The site on this OmpH family outer membrane protein poses a problem of mixed chemistry. Its helices display leucines and phenylalanines among many charged side chains, so a binder must cover nonpolar surface while giving the neighbouring charges either a partner or access to water. The binder here is a 69-residue minibinder. All structures and effects described are computed predictions, untested by experiment.

Target sequence: MLNANQLKLGRLGRAALVLSVAVFAAQAASAEVKVGFVNVAKVLELAPQAEAARNRIEKEFAPKDRELLQQQKDVRSLEDRLVKNAAVLSESERQRNETEIRAAKRELRRAQDEFREDLNLRRSQELSKLQQKVTEVIQVLAKAEEYDLIISDGVIFAGKRVEITDKVLERLRADFKKSSQ

Starting binder: MTFEEKRKELKAYAKKARQEGISQQDFKQFLKRFLEDVKDELDDIDFYALAMFAERLYAFAYAFAEEEQ

Here is the predicted structure of the unmutated complex.
């Protein structure tokens, strides 16, 4: 049984209710999930920290590269001496020289393989540091600009509204300038 | 003609590729053709050393790129 007093919403009361609902609906319609996309491959390619890491690795391995080049020249020198001295060497001297050359070639191959392994280890270590730095910068940016989700992998398409790769790069450039002072 | 000339040529290409942003695929294709072209000009020691140097230059240029295959 409805009370007549419960139905006493006047025109002004109904207008205020309609306006309140409209304002509430507008608020709900503007509450969106804020998603950002970062092309991490592009960040790792273009960030100055990545260029600095490539330069560090290249500089670190320059002495080893020179060392390998010298070992190769030493093997060639052993071969040239054997050829030059062939007429004056006994058979046992020739055999000793050939054994020395084979041992030097084996050592050169081993040193080249070790260089490859060491380089791969250093690349992995530097990549891990870079990924950690990029993740930290993305998290700071996401918090500051109130992103709800940042995605970077398995994305077929990202529109310009969600694309924040250049913002991440700008923060990495700024961070790099600060640490280089 | 010699190992040292070919090594200098690879080094110059890698420097240019880094400055101009040559794609990973284009760099790889260049290395493949380059090594095929010099294969019969060098003995086994020099060819292996050159191939290993080429691999290092590739790794430096694309150290942090995603692997393709």
């Amino acid at each position: 049984m409805l009370n007549a007093n419960q139905l006493k919403l006047g025109r002004l009361g109904r207008a205020a209710l309609v306006l309140s609902v409209a304002v509430f609906a507008a608020q709900a319609a503007s509450a969106e999930v804020k998603v950002g996309f970062v092309n991490v491959a592009k960040v790792l390619e273009l960030a100055p920290q990545a260029e600095a890491a490539r330069n560090r690795i290249e500089k670190e391995f320059a002495p080893k590269d020179r060392e390998l080049l010298q070992q190769q020249k030493d093997v060639r020198s052993l071969e040239d001496r054997l050829v030059k001295n062939a007429a004056v060497l006994s058979e046992s001297e020739r055999q000793r020289n050939e054994t020395e050359i084979r041992a030097a070639k084996r050592e050169l191959r081993r040193a080249q393989d070790e260089f490859r392994e060491d380089l791969n280890l250093r690349r992995s270590q530097e990549l891990s540091k870079l990924q950690q730095k990029v993740t930290e910068v993305i998290q700071v940016l996401a918090k500051a600009e109130e992103y709800d989700l940042i995605i970077s992998d398995g994305v077929i398409f990202a529109g310009k509204r969600v694309e924040i790769t250049d913002k991440v790069l700008e923060r990495l450039r700024a961070d790099f300038k600060k640490s280089s002072q | 003609m010699t190992f040292e000339e070919k090594r200098k040529e690879l080094k110059a290409y890698a420097k240019k590729a880094r400055q101009e942003g040559i794609s990973q695929q284009d760099f790889k294709q260049f290395l493949k053709r380059f090594l095929e072209d010099v294969k019969d000009e060098l003995d086994d020691i020099d060819f292996y050393a050159l191939a290993m140097f080429a691999e290092r230059l590739y790794a430096f240029a694309y150290a942090f790129a995603e692997e393709e295959q």

The starting binder docks mainly through helix 3 and its flanking loops, with support from helix 1. Each trial makes replacements in the incumbent, the best design so far, and is judged against it.

## Trial 1: R18Q/R56K

Binder R18, in helix 1, forms salt bridges with target E51 and E58, hydrogen-bonds to N55 and lies near R54. Binder R56, in helix 3, pairs with target D65 and rests on F115 and L119. The replacements are expected to reduce affinity greatly. No reliable docking emerges. Losing the charge of R18 may contribute, although neither replacement is tested alone.

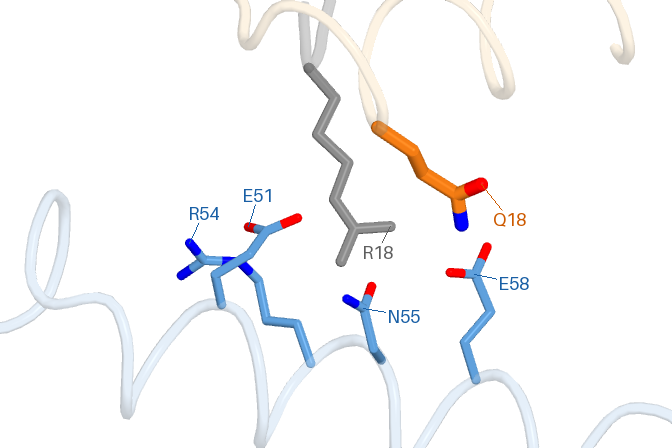
R18Q overlaid on the earlier pose near target E51, R54 and E58, with the old side chain gray, the new one orange and target residues blue. Throughout, dashed lines are the polar contacts of just the one model drawn; the discussion ignores those that don't recur across predictions.

## Trial 2: Y48R/E55S/F64Y

In helix 3, binder Y48 contacts target R109, Q112 and D113, while binder E55 pairs with target R116. The binder's loop residue F64 nestles among target A50, A53, R54, E126, L127 and L130. A large reduction in affinity is expected. The binding mode becomes uncertain, plausibly because adding an arginine and removing a carboxylate both work against the target's arginines.

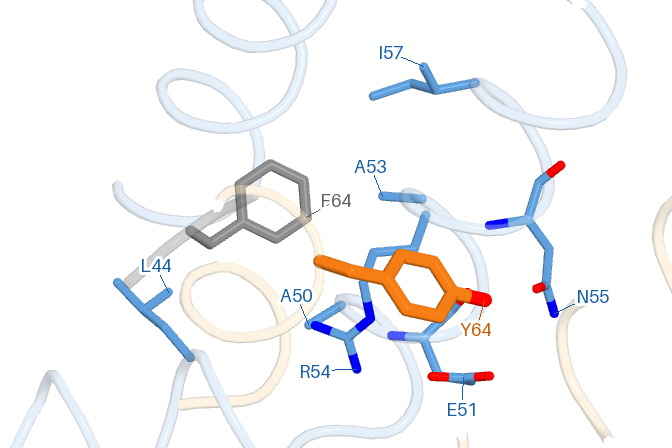
F64Y overlaid on the earlier pose, beside target L44, A50, A53 and R54.

## Trial 3: A49G/Y62L

Both binder residues lie in helix 3, A49 grazing target Q72 and Q112, and Y62 grazing target R123. This pair is expected to reduce affinity. G49 keeps the same faint contacts, and L62 brushes target R54. The contacts explain little, though glycine's flexibility may destabilize the helix.

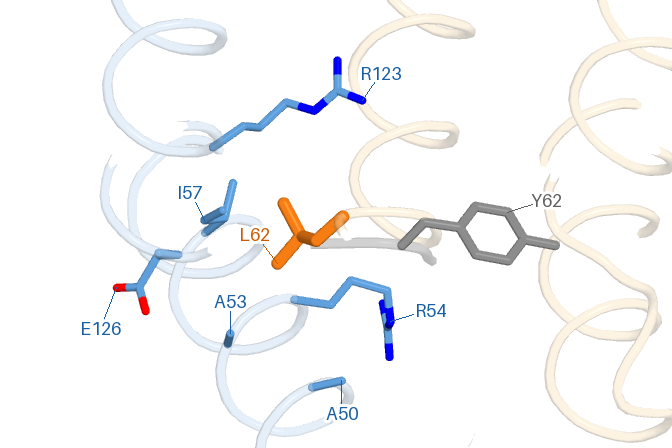
Y62L near target R54, R123 and E126, with the old binder overlaid on the new pose.

## Trial 4: Y48N/A63R

Binder Y48 lies against target R109 and Q112 and hydrogen-bonds to D113; the binder's loop residue A63 makes a backbone hydrogen bond to target R123. Affinity is expected to fall. N48 scarcely reaches R109, and R63 finds no lasting partner. Asparagine probably covers too little surface, while arginine may be repelled by R123.

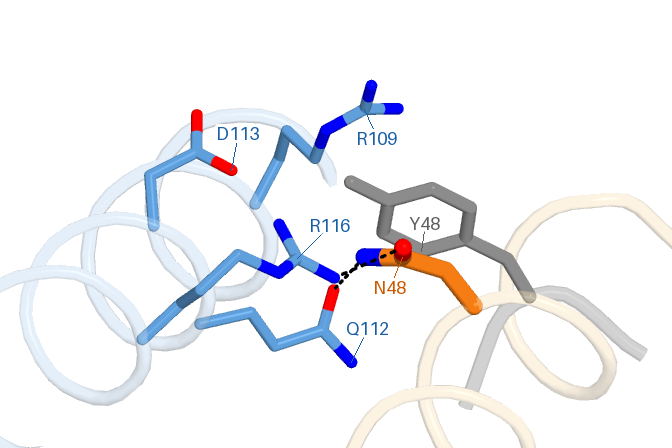
Y48N with target R109, Q112, D113 and R116.

## Trial 5: R7M/F53Q

Binder R7, in helix 1, forms a salt bridge with target D65 and leans on L69; binder F53, in helix 3, just reaches D65. The replacements are expected to reduce affinity. Both new side chains make only glancing contacts, and binder F3 loses its packing against target L69. The missing salt bridge is a plausible cause, but so is the missing ring.

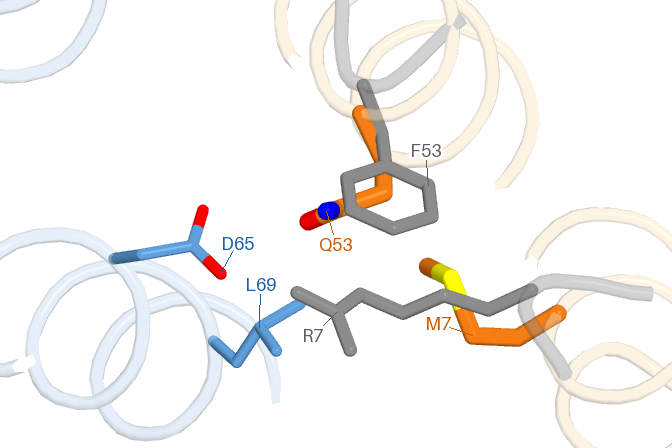
R7M/F53Q beside target D65 and L69.

## Trial 6: R56N/A65Q

Binder R56 bridges to target D65 and lies over F115 and L119, whereas the binder's loop residue A65 has no persistent contact. The pair is expected to enhance affinity and is carried forward. N56 retains the packing without the salt bridge, Q65 brushes target E45, and binder Y48 loses its hydrogen bond to target D113. These contacts do not explain the gain, but suggest that position 56 needs no charge.

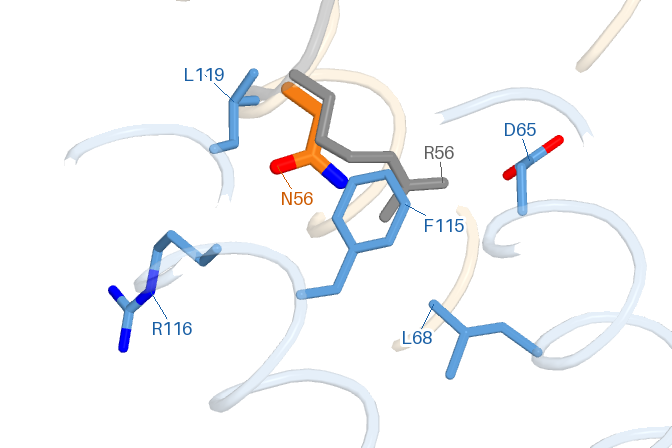
R56N among target D65, F115 and L119.

## Trial 7: R7Q/D46H/A59D

Binder R7 pairs with target D65. In helix 3, binder D46 hydrogen-bonds to target Q72 and pairs with R76, while binder A59 skims target L119 and R123. These replacements are expected to reduce affinity sharply. The complex has no dependable predicted arrangement, perhaps because salt bridges are removed from both helices while a carboxylate arrives beside a leucine.

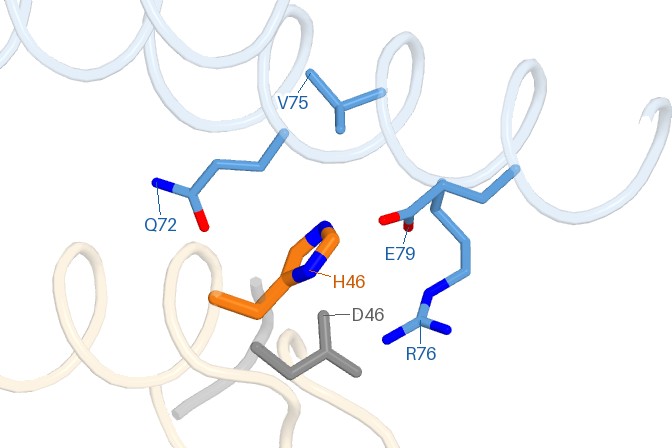
D46H with target Q72, V75, R76 and E79.

## Trial 8: D44E/I45L/A61I

Of these helix 3 residues, only binder I45 steadily touches the target, at V75 and K105. Enhanced affinity is expected, and the variant becomes the incumbent. L45 lies against target Q72 and V75, I61 grazes target R54, and E44 remains unengaged. Leucine may fit better, and both leucine and glutamate favor helices more than their predecessors, but the contributions cannot be separated.

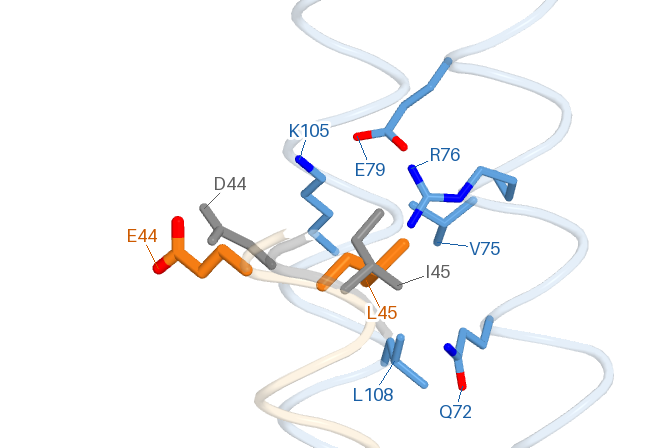
D44E/I45L near target Q72, V75 and K105.

## Trial 9: L45V/A63P

Binder L45 covers target Q72 and V75, and binder A63 rests against target R123. The expected reduction in affinity is large. V45 contacts target K105 instead. P63 has a backbone hydrogen bond to R123 and meets target R54, which binder F64 no longer covers. Valine may be too short to do leucine's job, and proline may constrain the loop that positions F64.

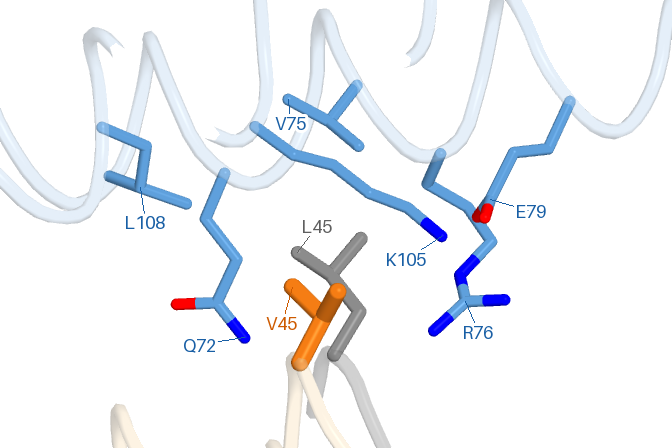
L45V with target Q72, V75 and K105.

## Trial 10: A49H/M52W

Binder A49 only skims target Q72 and Q112; binder M52, a helical turn away, lies against target Q112 and R116. The replacements are expected to enhance affinity, and both are kept. H49 meets target L68 and Q72 and hydrogen-bonds to Q112. W52 covers target L68, Q112 and F115 and hydrogen-bonds to the Q112 backbone. Rings bearing polar nitrogens probably suit this mixed surface, outweighing the bonds that binder R18 loses to target E51 and N55.

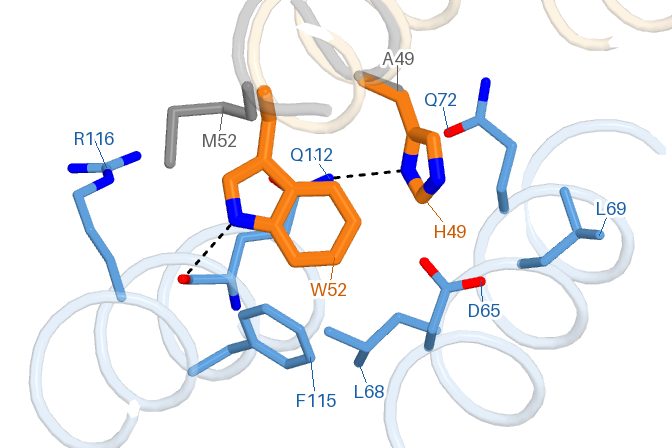
A49H/M52W among target L68, Q72, Q112 and F115.

## Trial 11: L45F/F60D

Binder L45 touches target Q72 and V75, while binder F60, late in helix 3, sits among target I57, E58, F61 and L119. Affinity is expected to drop steeply. F45 reaches additionally to target K105 and L108, and D60 trades the ring's packing for a salt bridge with target R123. An ion pair probably cannot compensate for uncovering a largely hydrophobic patch.

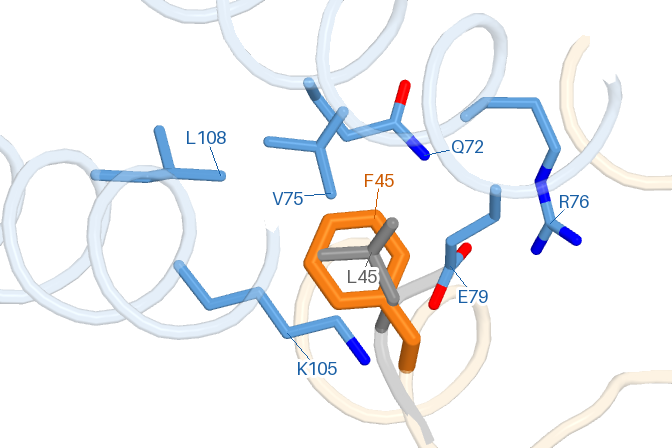
L45F beside target Q72, V75, K105 and L108.

## Trial 12: L45F/I61M/F64Y

Binder L45 rests on target Q72 and V75, binder I61 grazes target R54, and binder F64 fills the pocket around target A50, A53, L127 and L130. The combination is expected to reduce affinity. F45 again broadens its contacts and M61 changes little. Y64 gains target L44 but leaves R54 and R123, and binder A63 loses its backbone hydrogen bond. The larger rings may unsettle neighbouring interactions.

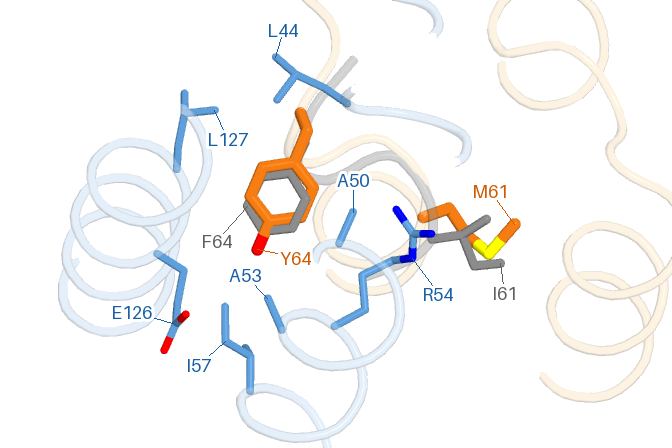
I61M/F64Y near target L44, A50, R54 and L127.

## Trial 13: A63L/F64Y

Binder A63 holds target R123 through packing and a backbone hydrogen bond, next to binder F64 in its pocket. Affinity is expected to stay about the same, so the incumbent stands. L63 keeps the hydrogen bond and covers target A50 and R54, while Y64 shifts to target A41, L44 and L127. Leucine may compensate by occupying surface that the ring vacates.

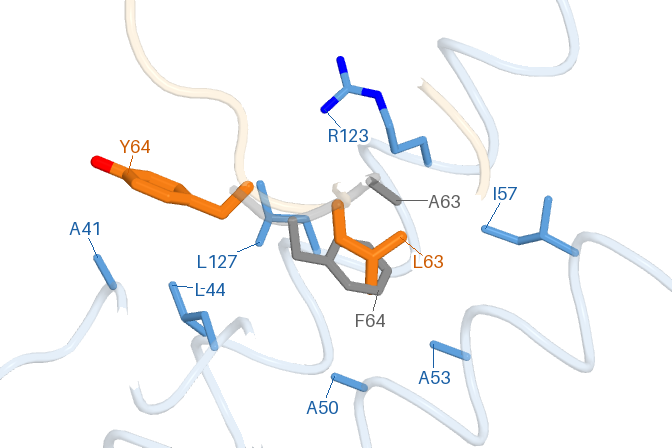
A63L/F64Y with target A41, L44, A50, R123 and L127.

## Trial 14: N56Y/A59M

Binder N56 now lies against target F115, and binder A59 lightly touches target L119. Little change in affinity is expected, and neither replacement is kept. Y56 covers F115 and L119, and M59 meets target R116 and L119, but binder F60 loses target I57 and F61. The added packing seems to be offset next door.

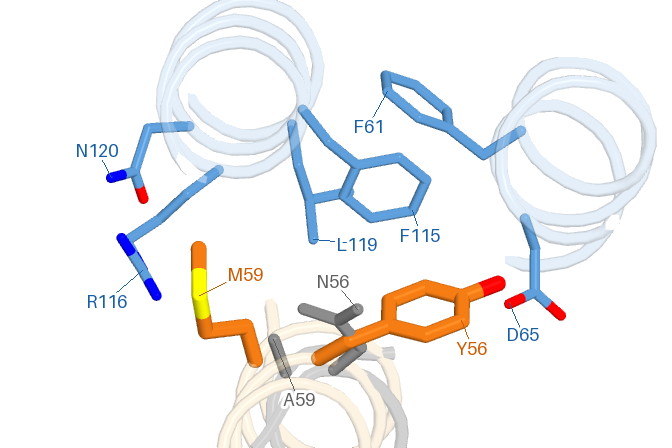
N56Y/A59M among target F61, F115, R116 and L119.

## Trial 15: H49R/A59E

Binder H49 contacts target L68 and Q72 and hydrogen-bonds to Q112; binder A59 sits at the edge of target L119. The pair is expected to reduce affinity greatly. No trustworthy complex is predicted. Both replacements bring charge close to a leucine, where shedding water is likely to be costly.

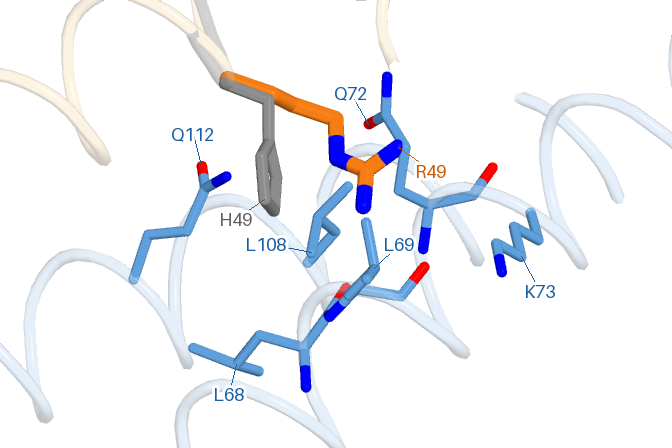
H49R overlaid on the earlier pose, near target L68, Q72 and Q112.

## Trial 16: H49E/W52P/Q65A

Binder H49 and W52 together cover target L68, Q72, Q112 and F115, and binder Q65 rests on target E45. A large loss of affinity is expected. E49 keeps Q72 and the hydrogen bond to Q112 but loses L68, P52 hardly reaches Q112, and A65 has no regular partner. Proline is a likely contributor, since it removes the indole and interrupts the helix's backbone hydrogen bonding.

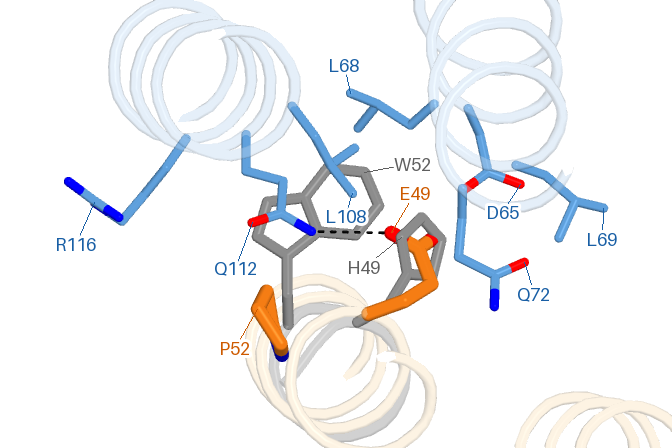
H49E/W52P with target L68, Q72 and Q112.

## Trial 17: A59G/F60Y

Binder A59 brushes target L119, and binder F60 lies among target I57, E58, F61 and L119. Affinity is expected to be essentially unchanged, and the incumbent remains. Y60 preserves the ring's contacts, while G59 skims target R123. The patch appears to accept a hydroxyl when the aromatic ring stays.

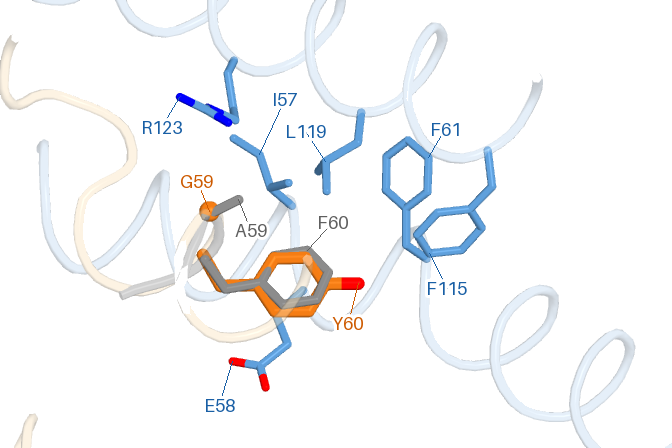
A59G/F60Y beside target I57, E58, F61, L119 and R123.

## The resulting binder

The best design comes from trial 10 and carries D44E/I45L/A49H/M52W/R56N/A61I/A65Q. Together these replacements are expected to enhance affinity greatly over the start, and the interface is predicted with confidence.

Final binder: MTFEEKRKELKAYAKKARQEGISQQDFKQFLKRFLEDVKDELDELDFYHLAWFAENLYAFIYAFQEEEQ

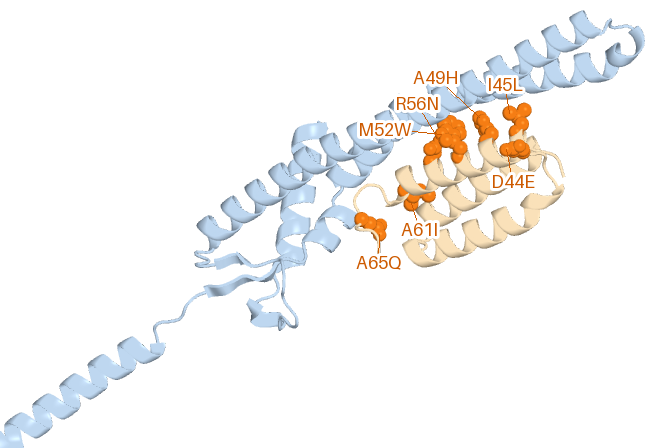
The final complex, with the target pale blue, the binder pale orange and side chains that differ from the start as orange spheres.

The predictions favor a stripe of rings along binder helix 3 and the following loop. Y48 lies over target R109 and Q112, H49 and W52 combine packing with hydrogen bonds around target L68 and Q112, F60 covers target I57, F61 and L119, and F64 fills the pocket by target L127 and L130. Tyrosine appears acceptable at binder position 60, but at 64 it breaks even only alongside A63L. Leucine at 45, a neutral residue at 56 and alanine at 63 complete the favored face.

Around this stripe, the favored design matches charges: binder E4 with target K73, R7 with target D65, R18 with target E58, and D43 and D46 with target R76. Because replacements come in groups, individual liabilities remain inferences. Still, the predictions argue against stripping those salt bridges, removing the interface rings, placing charge at binder positions 49, 59 or 60, and introducing proline at 52 or 63.